The target is a DUF6318 domain-containing protein from Actinomyces graevenitzii, or possibly one domain of it. The site is a set of beta strands and nearby loops, mixing aromatic, aliphatic and charged side chains.

Target sequence: MKWTPTAQEAKKRNEALKMQAPVRPEEIAQNTDEGAVATAKYAIELYNYTFATGNVDEYKALCISDRKSCVKVPVDTLKMHQNGGWVDPIQVTFVSGWVRKDVTKNVVVQLWFYRNASQEHSGQGELQDIPAGKFASLVTLKFDGVEWKVQEIYVEEKH

Starting nanobody: QVQLQESGGGLVQPGGSLRLSCSASGSSISDYWMGWYRQALGKQRELVANILTNGGAFYIDSVKGRFTISRDNAKNMVYLQMNSLKPEDTAVYFCNAFDPEARSDDSKDLYWGQGTQVTVSS

Structure prediction before any mutation:
């Protein structure tokens, strides 16, 4: 059976596709703890922007490793949007973010934040709820001499 | 307060395997992100692997595909299976626990073990 979106669904998709890109932080070019934290927060916001709009270019430019969080997100996003799917825009409210001071070659930012409820739309009429919640994240980064790049993002729901 | 004790280190030839164990006491590890770090002579301590409370695992590039971190919350244990060992893996290996809800890194929610030596030599 071929699914046809309602006017309300078409409007929601159009709104998601027009979501404004998160502001790229000026601190991304600064090899400081503040730059690392700002970049990690930007990565979380960019993750949500990517799924809402289908625009993978900024995420791929930031998350450059061969690890799952960098590779799978653009692939899954493109597949979803090619099928007419999308995710309703998600806003994140950061509670804390700080650079782990344990000795490491990679810079590790620990975040926690709240996320609003949303829905994933398959493009075939199926909906999957994305609940609001509290999340902890570990973001690993490297400064490449010009700006911060993300190596991996881990996210875990907290209760 | 979590107390951590590593074991399983030793001398091994290149290409060999070792399994490190981290025994936790004092508190359950079920709410902590657990990790393995290593420190080679004259170098800074570096992250090797982390494992989240849900079992999601993270590895640095140089060990990905060769090392596997795992946890057994019921036994209060964390493991690091190290395969295809190289001389560059020679280091003291440390287990740690950190609270995913910590507000800063000078928090008392970051705990370390004493370390176990791994030496990869022909």
């Amino acid at each position: 059976m071929k699914w046809t979106p309602t006017a309300q669904e078409a409007k929601k998709r159009n709104e998601a596709l027009k979501m404004q890109a998160p502001v790229r932080p000026e601190e991304i070019a600064q090899n400081t703890d503040e730059g690392a934290v700002a970049t990690a927060k930007y990565a979380i916001e960019l993750y949500n922007y990517t799924f809402a709009t289908g625009n993978v270019d900024e995420y791929k430019a930031l998350c450059i490793s061969d690890r799952k969080s960098c590779v799978k997100v653009p692939v899954d996003t493109l597949k979803m949007h090619q099928n007419g799917g999308w995710v309703d825009p998600i806003q994140v409210t950061f509670v804390s973010g700080w650079v782990r001071k344990d000795v490491t070659k990679n810079v590790v930012v620990q975040l926690w934040f709240y996320r609003n409820a949303s829905q994933e739309h398959s493009g075939q009429g199926e909906l999957q709820d994305i609940p609001a919640g509290k999340f902890a994240s570990l973001v690993t980064l490297k400064f490449d001499g010009v700006e911060w790049k993300v190596q991996e993002i881990y996210v875990e729901e907290k209760h | 307060q979590v107390q951590l004790q590593e074991s399983g280190g030793g001398l091994v030839q290149p290409g060999g395997s070792l399994r490190l164990s981290c025994s936790a006491s004092g508190s359950s590890i079920s709410d902590y992100w657990m990790g393995w770090y290593r420190q080679a002579l004259g170098k800074q301590r570096e992250l090797v692997a982390n494992i989240l409370t849900n079992g999601g695992a993270f590895y640095i590039d140089s060990v990905k595909g060769r090392f596997t971190i795992s946890r057994d919350n019921a036994k209060n244990m964390v493991y690091l299976q190290m395969n295809s060992l190289k001389p560059e893996d020679t280091a003291v290996y440390f287990c740690n626990a950190f609270d995913p809800e910590a507000r800063s890194d000078d928090s008392k929610d970051l705990y370390w073990g004493q370390g176990t030596q791994v030496t990869v030599s022909s």

All structures and outcomes here are computed, and none has been confirmed by experiment. Mutations always belong to the binder, and numbering runs sequentially along each chain, without an antibody scheme.

## Candidate 1

Problem: The starting nanobody, our first baseline, has no reliable placement on the target. What do E101D, S104R, D105S and L110F do in CDR3?

Solution: Predicted affinity decreases, so the baseline stays. Placement remains uncertain, leaving no contacts to explain why.

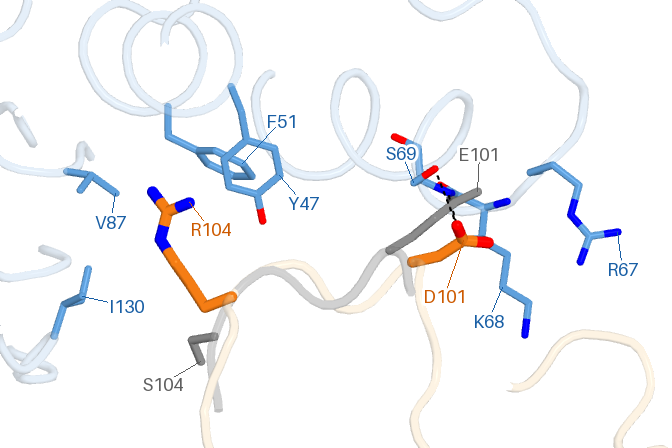
E101D and S104R, old side chains gray and new orange, with target Y47, R67 and K68 in blue and the old binder overlaid on the new pose. Dashes in these pictures mark polar contacts in a single prediction; only those that persist from model to model count as bonds in the text.

## Candidate 2

Problem: Still without contacts to go on, what should we expect from T53S in CDR2 and R103K in CDR3?

Solution: The calculation strongly favors the pair, which enters the baseline. Binder S53 hydrogen-bonds to target E156 and K158, also engaging E156 through its backbone, while binder K103 rests against target S96. The smaller side chains may let the loops settle, but their contributions cannot be separated.

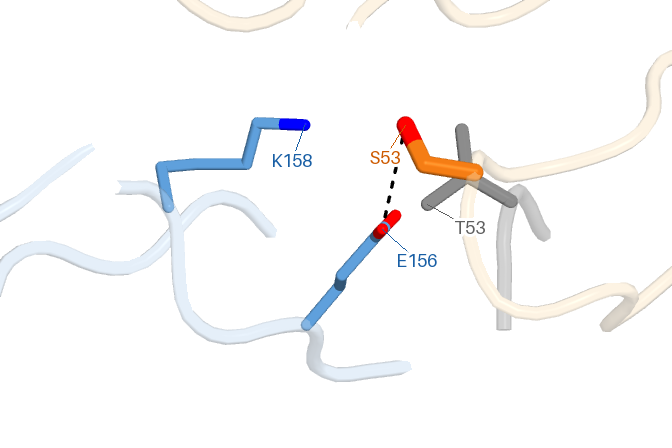
T53S with target E156 and K158.

## Candidate 3

Problem: In CDR2, N50 hydrogen-bonds to target R100 and L52 lies against target E156. How do N50A and L52P fare?

Solution: Predicted affinity decreases sharply, and both are dropped. The binder has no dependable placement. Alanine lacks the hydrogen-bonding amide, and proline may distort the loop.

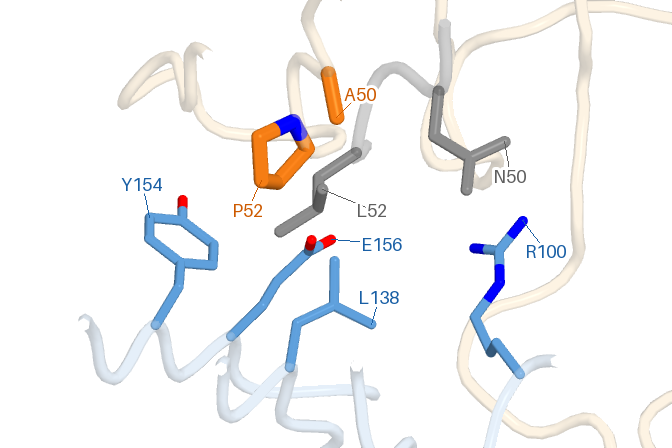
N50A and L52P with target R100, L138, Y154 and E156.

## Candidate 4

Problem: Binder N54 touches target E156 and bonds to it through its backbone, while binder A57 grazes target Y154. What follows from N54R and A57K, two positive charges in CDR2?

Solution: The candidate is strongly disfavored by the calculation. Its placement is unresolved; perhaps the long side chains crowd the loop despite the acid nearby.

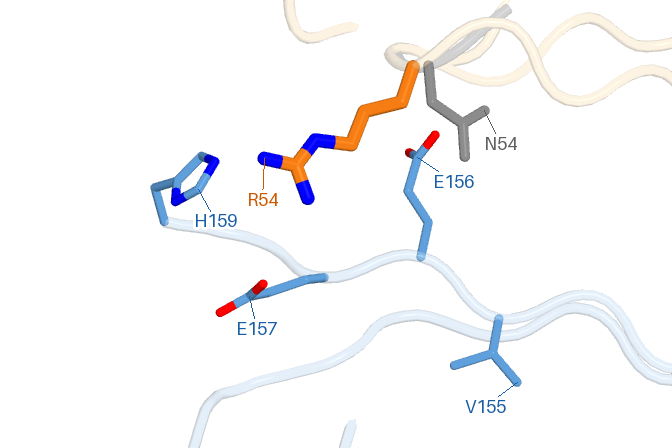
N54R with target V155, E156, E157 and H159.

## Candidate 5

Problem: Binder S53 bonds to target E156 and K158. In CDR3, F98 meets target R100, S104 brushes target W98, and D105 contacts target W98 and K101, near the like-charged target D102. What about S53R, F98Y, S104K and D105Y?

Solution: Predicted affinity decreases, and the baseline holds. Binder R53 forms a salt bridge with target E156, and binder Y105 lies against target W98 and D102, but binder Y98 and K104 make only glancing contact. Packing lost elsewhere, on target D102, W112 and K158, may outweigh the gains.

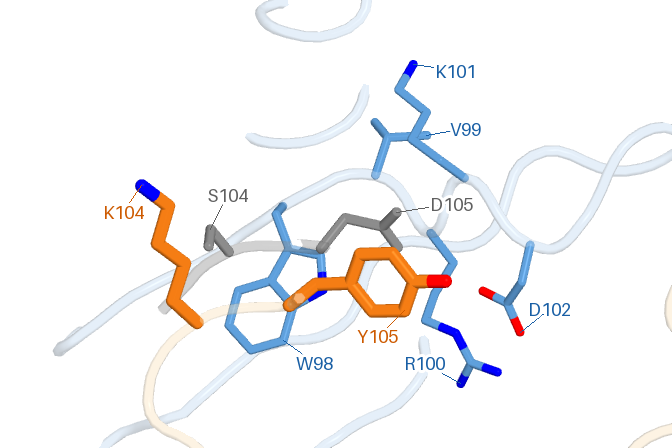
D105Y and S104K with target W98, K101 and D102.

## Candidate 6

Problem: W33 in CDR1 covers target Q110, A136 and L138 and hydrogen-bonds to target E156. The backbone of binder A102 bonds to target W98. Where do W33F and A102N lead?

Solution: They bring a large decrease in predicted affinity. No trustworthy placement emerges. Phenylalanine lacks tryptophan's breadth and ring NH, a plausible cause, though A102N may contribute.

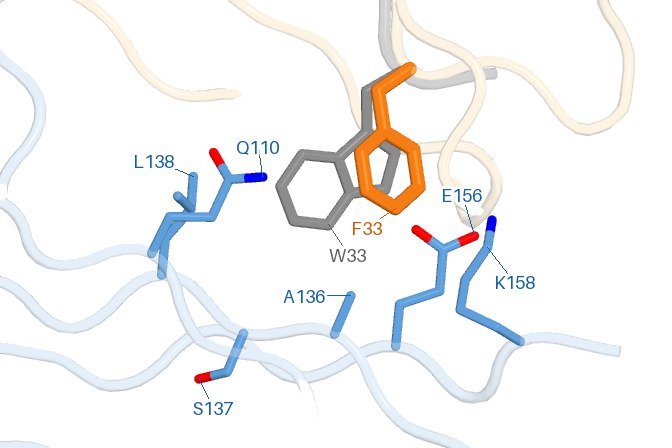
W33F overlaid on the earlier pose, with target Q110, A136, L138 and E156.

## Candidate 7

Problem: Binder F98 leans on target R100 and binder A102 bonds to target W98, while binder D106 and S107 have no lasting contacts. How do F98Q, A102P, D106S and S107A compare?

Solution: Predicted affinity increases, and all four join the baseline. In the binder, Q98 hydrogen-bonds to target Q110, P102 sits against target S96 and W112, and P100 gains packing on target W112 and A136. Proline may stiffen CDR3 in a useful shape, offsetting losses that include binder E101's salt bridge to target K134, but no mutation is tested alone.

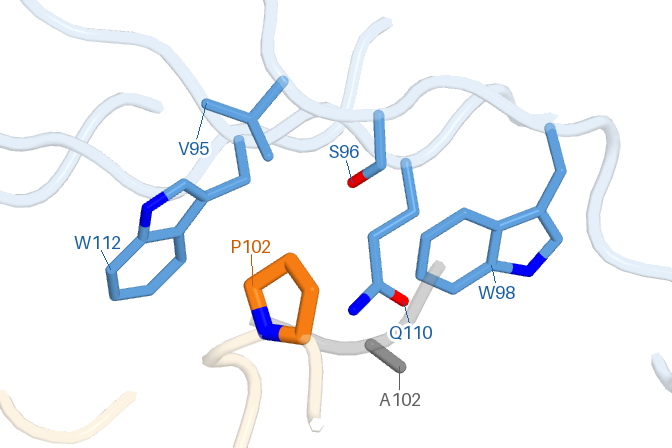
A102P with target S96, W98, Q110 and W112.

## Candidate 8

Problem: Binder W33 spans target Q110, A136 and L138 and, like binder L52, contacts target E156. Binder E101 touches target W112, and binder K108 has no regular partner. What happens with W33K, L52W, E101Y and K108V?

Solution: The calculation heavily disfavors this set. The binder docks differently, with K33 salt-bridged to target E156, W52 against target L138, Y154 and E156, and Y101 beside target K72 and D76. Losing the broad ring at binder position 33 may undo the earlier arrangement.

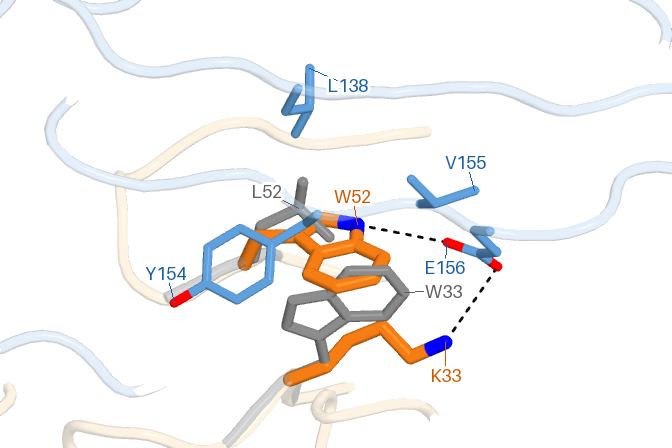
W33K and L52W with target L138, Y154 and E156, the old binder overlaid on the new pose.

## Candidate 9

Problem: The backbones of D31 in CDR1 and N54 in CDR2 bond to target K158 and E156, respectively. What is the effect of D31T and N54L?

Solution: Predicted affinity decreases steeply. Binder T31 only skims target K158, while binder L54 keeps the contacts with target E156. The lost bond may matter, but these small changes hardly explain so large an effect.

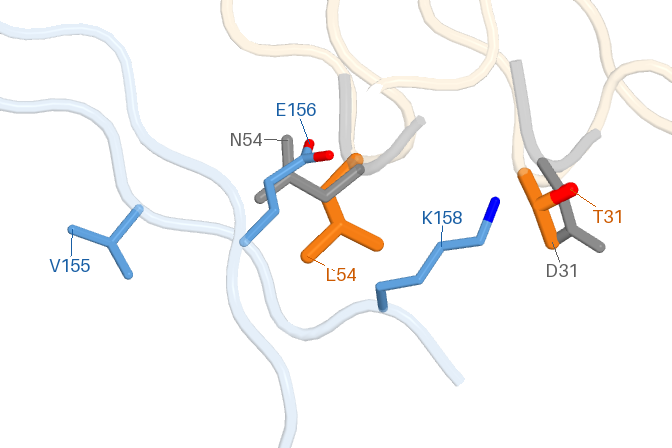
N54L and D31T with target V155, E156 and K158.

## Candidate 10

Problem: Binder D31 bonds to target K158, and the backbone of binder A57 now bonds to target Y154. What if D31T comes with A57V?

Solution: This pair is disfavored by the calculation. Binder T31 keeps its bond, but V57 merely brushes target Y154. Branched valine may fit less easily than alanine.

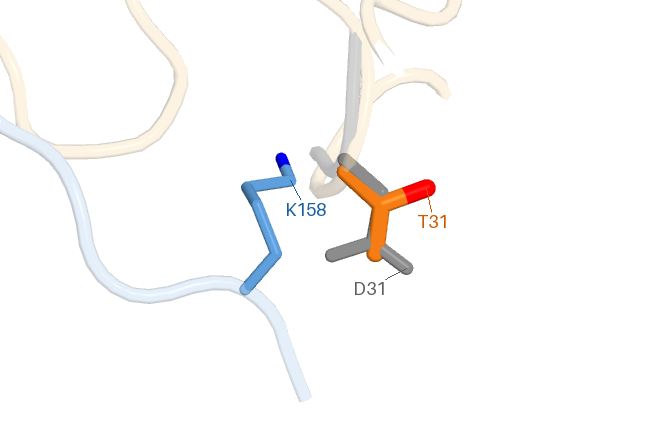
D31T with target K158.

## Candidate 11

Problem: With binder A57 bonded to target Y154 and binder E101 against target W112, how do A57L and E101D perform?

Solution: The decrease in predicted affinity is large, and the baseline stands. Placement becomes uncertain, so we can only suspect that leucine is too bulky or aspartate too short.

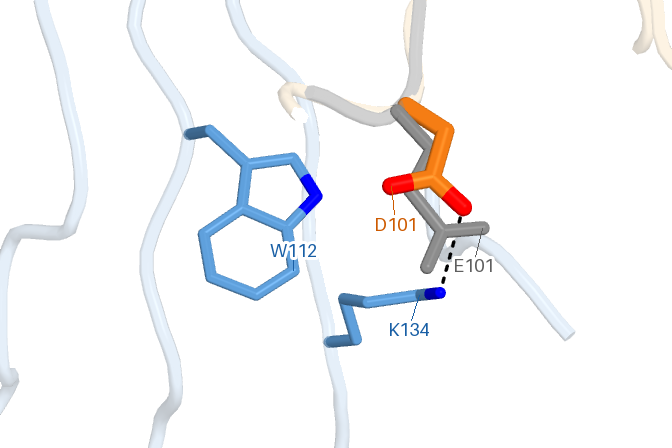
E101D with target W112 and K134.

## Candidate 12

Problem: Binder S53 and N54 both hold target E156, and S53 also bonds to target K158. What comes of lengthening them with S53R and N54Q?

Solution: The calculation strongly disfavors the change. Binder Q54 preserves its contacts, and R53 gains a salt bridge to target E156 but approaches the positive target K158. Repulsion there, plus contacts lost by binder D31 and P100, may cost more than the bridge supplies.

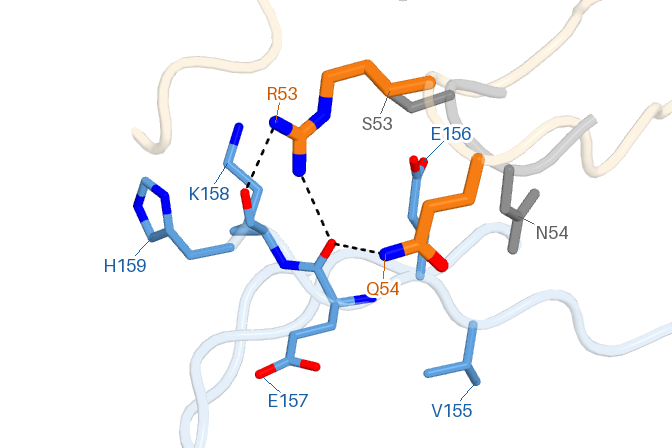
S53R and N54Q with target E156, E157 and K158.

## Candidate 13

Problem: Binder A57 bonds to target Y154, and binder Q98 to target Q110. Which way do A57V and Q98T move the prediction?

Solution: Predicted affinity decreases greatly. Binder V57 retains its backbone bond, but T98 bonds to target R100 in place of Q110, and binder N50 loses its own bond to that arginine. The shorter threonine may disrupt this polar network.

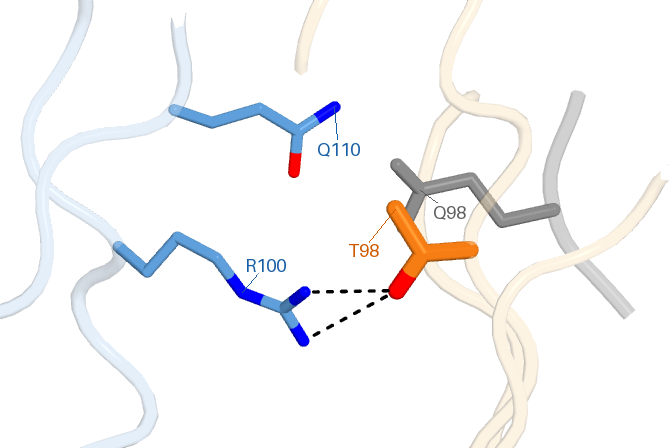
Q98T with target R100 and Q110.

## Candidate 14

Problem: Binder E101 rests on target W112, while binder S104 has no consistent contact. What do E101Y and S104G bring?

Solution: The pair is favored by the calculation and carried forward. Binder Y101 lies against target W112, K134, F135, A136 and K158, hydrogen-bonding to the backbone of the last, while binder G104 lightly touches target S96 and W98. The ring probably fills this surface better, and glycine may help the loop adjust. E101Y also appears in candidate 8, so its value may depend on the accompanying mutations.

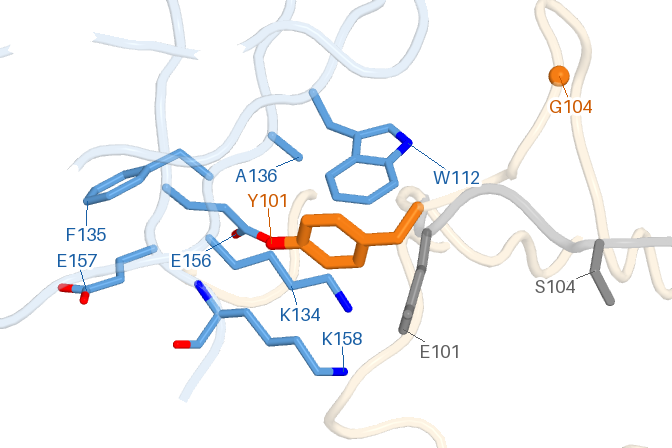
E101Y and S104G with target W112, K134, F135, A136 and K158.

## Candidate 15

Problem: Binder A57 now just grazes target Y154, while binder D105 meets target S96 and bonds to the backbone of target G97. What results from A57S and D105L?

Solution: Predicted affinity decreases sharply, and neither is kept. The binder shifts, with S57 bonding to target T104 and L105 contacting target Y47 and R115. Removing aspartate's hydrogen bond may help release CDR3.

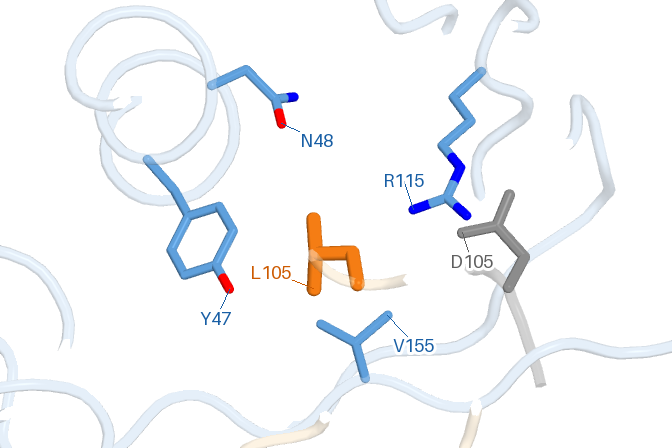
D105L with target Y47, N48 and R115, the old binder overlaid on the new pose.

## What the target wants

Candidate 14 is the best design overall, with predicted affinity far above the start. It carries T53S, F98Q, E101Y, A102P, R103K, S104G, D106S and S107A.

Final sequence: QVQLQESGGGLVQPGGSLRLSCSASGSSISDYWMGWYRQALGKQRELVANILSNGGAFYIDSVKGRFTISRDNAKNMVYLQMNSLKPEDTAVYFCNAQDPYPKGDSAKDLYWGQGTQVTVSS

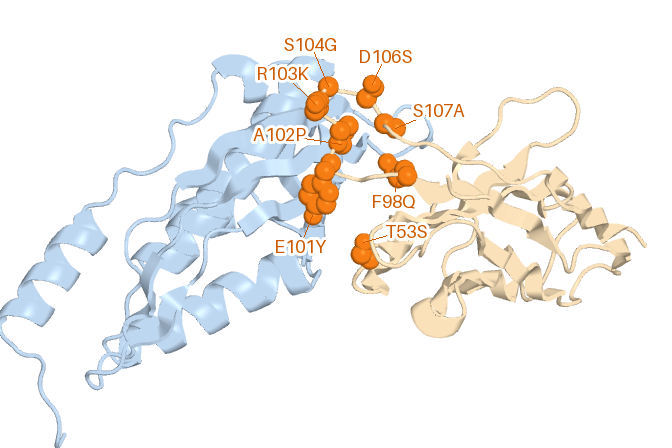
The final complex, target pale blue and binder pale orange, with side chains that differ from the start as orange spheres.

The predictions favor rings laid across the target's strands: binder W33 over target A136 and L138, binder F58 against target L138 and Y154, and binder Y101 and P102 around target W112. They also favor specific polar partners: binder Y37 and N50 for target R100, binder Q98 for target Q110, and binder D105 for the backbone of target G97. In the models, target E156 is best held by binder W33 and a compact CDR2 containing L52, S53 and N54.

Because mutations come in groups, the cautions are inferences. The calculation disfavors every candidate that replaces binder W33, L52, N54 or A57, or puts arginine at position 53. Even with a new salt bridge to target E156, long positive side chains around that residue bring no increase in predicted affinity.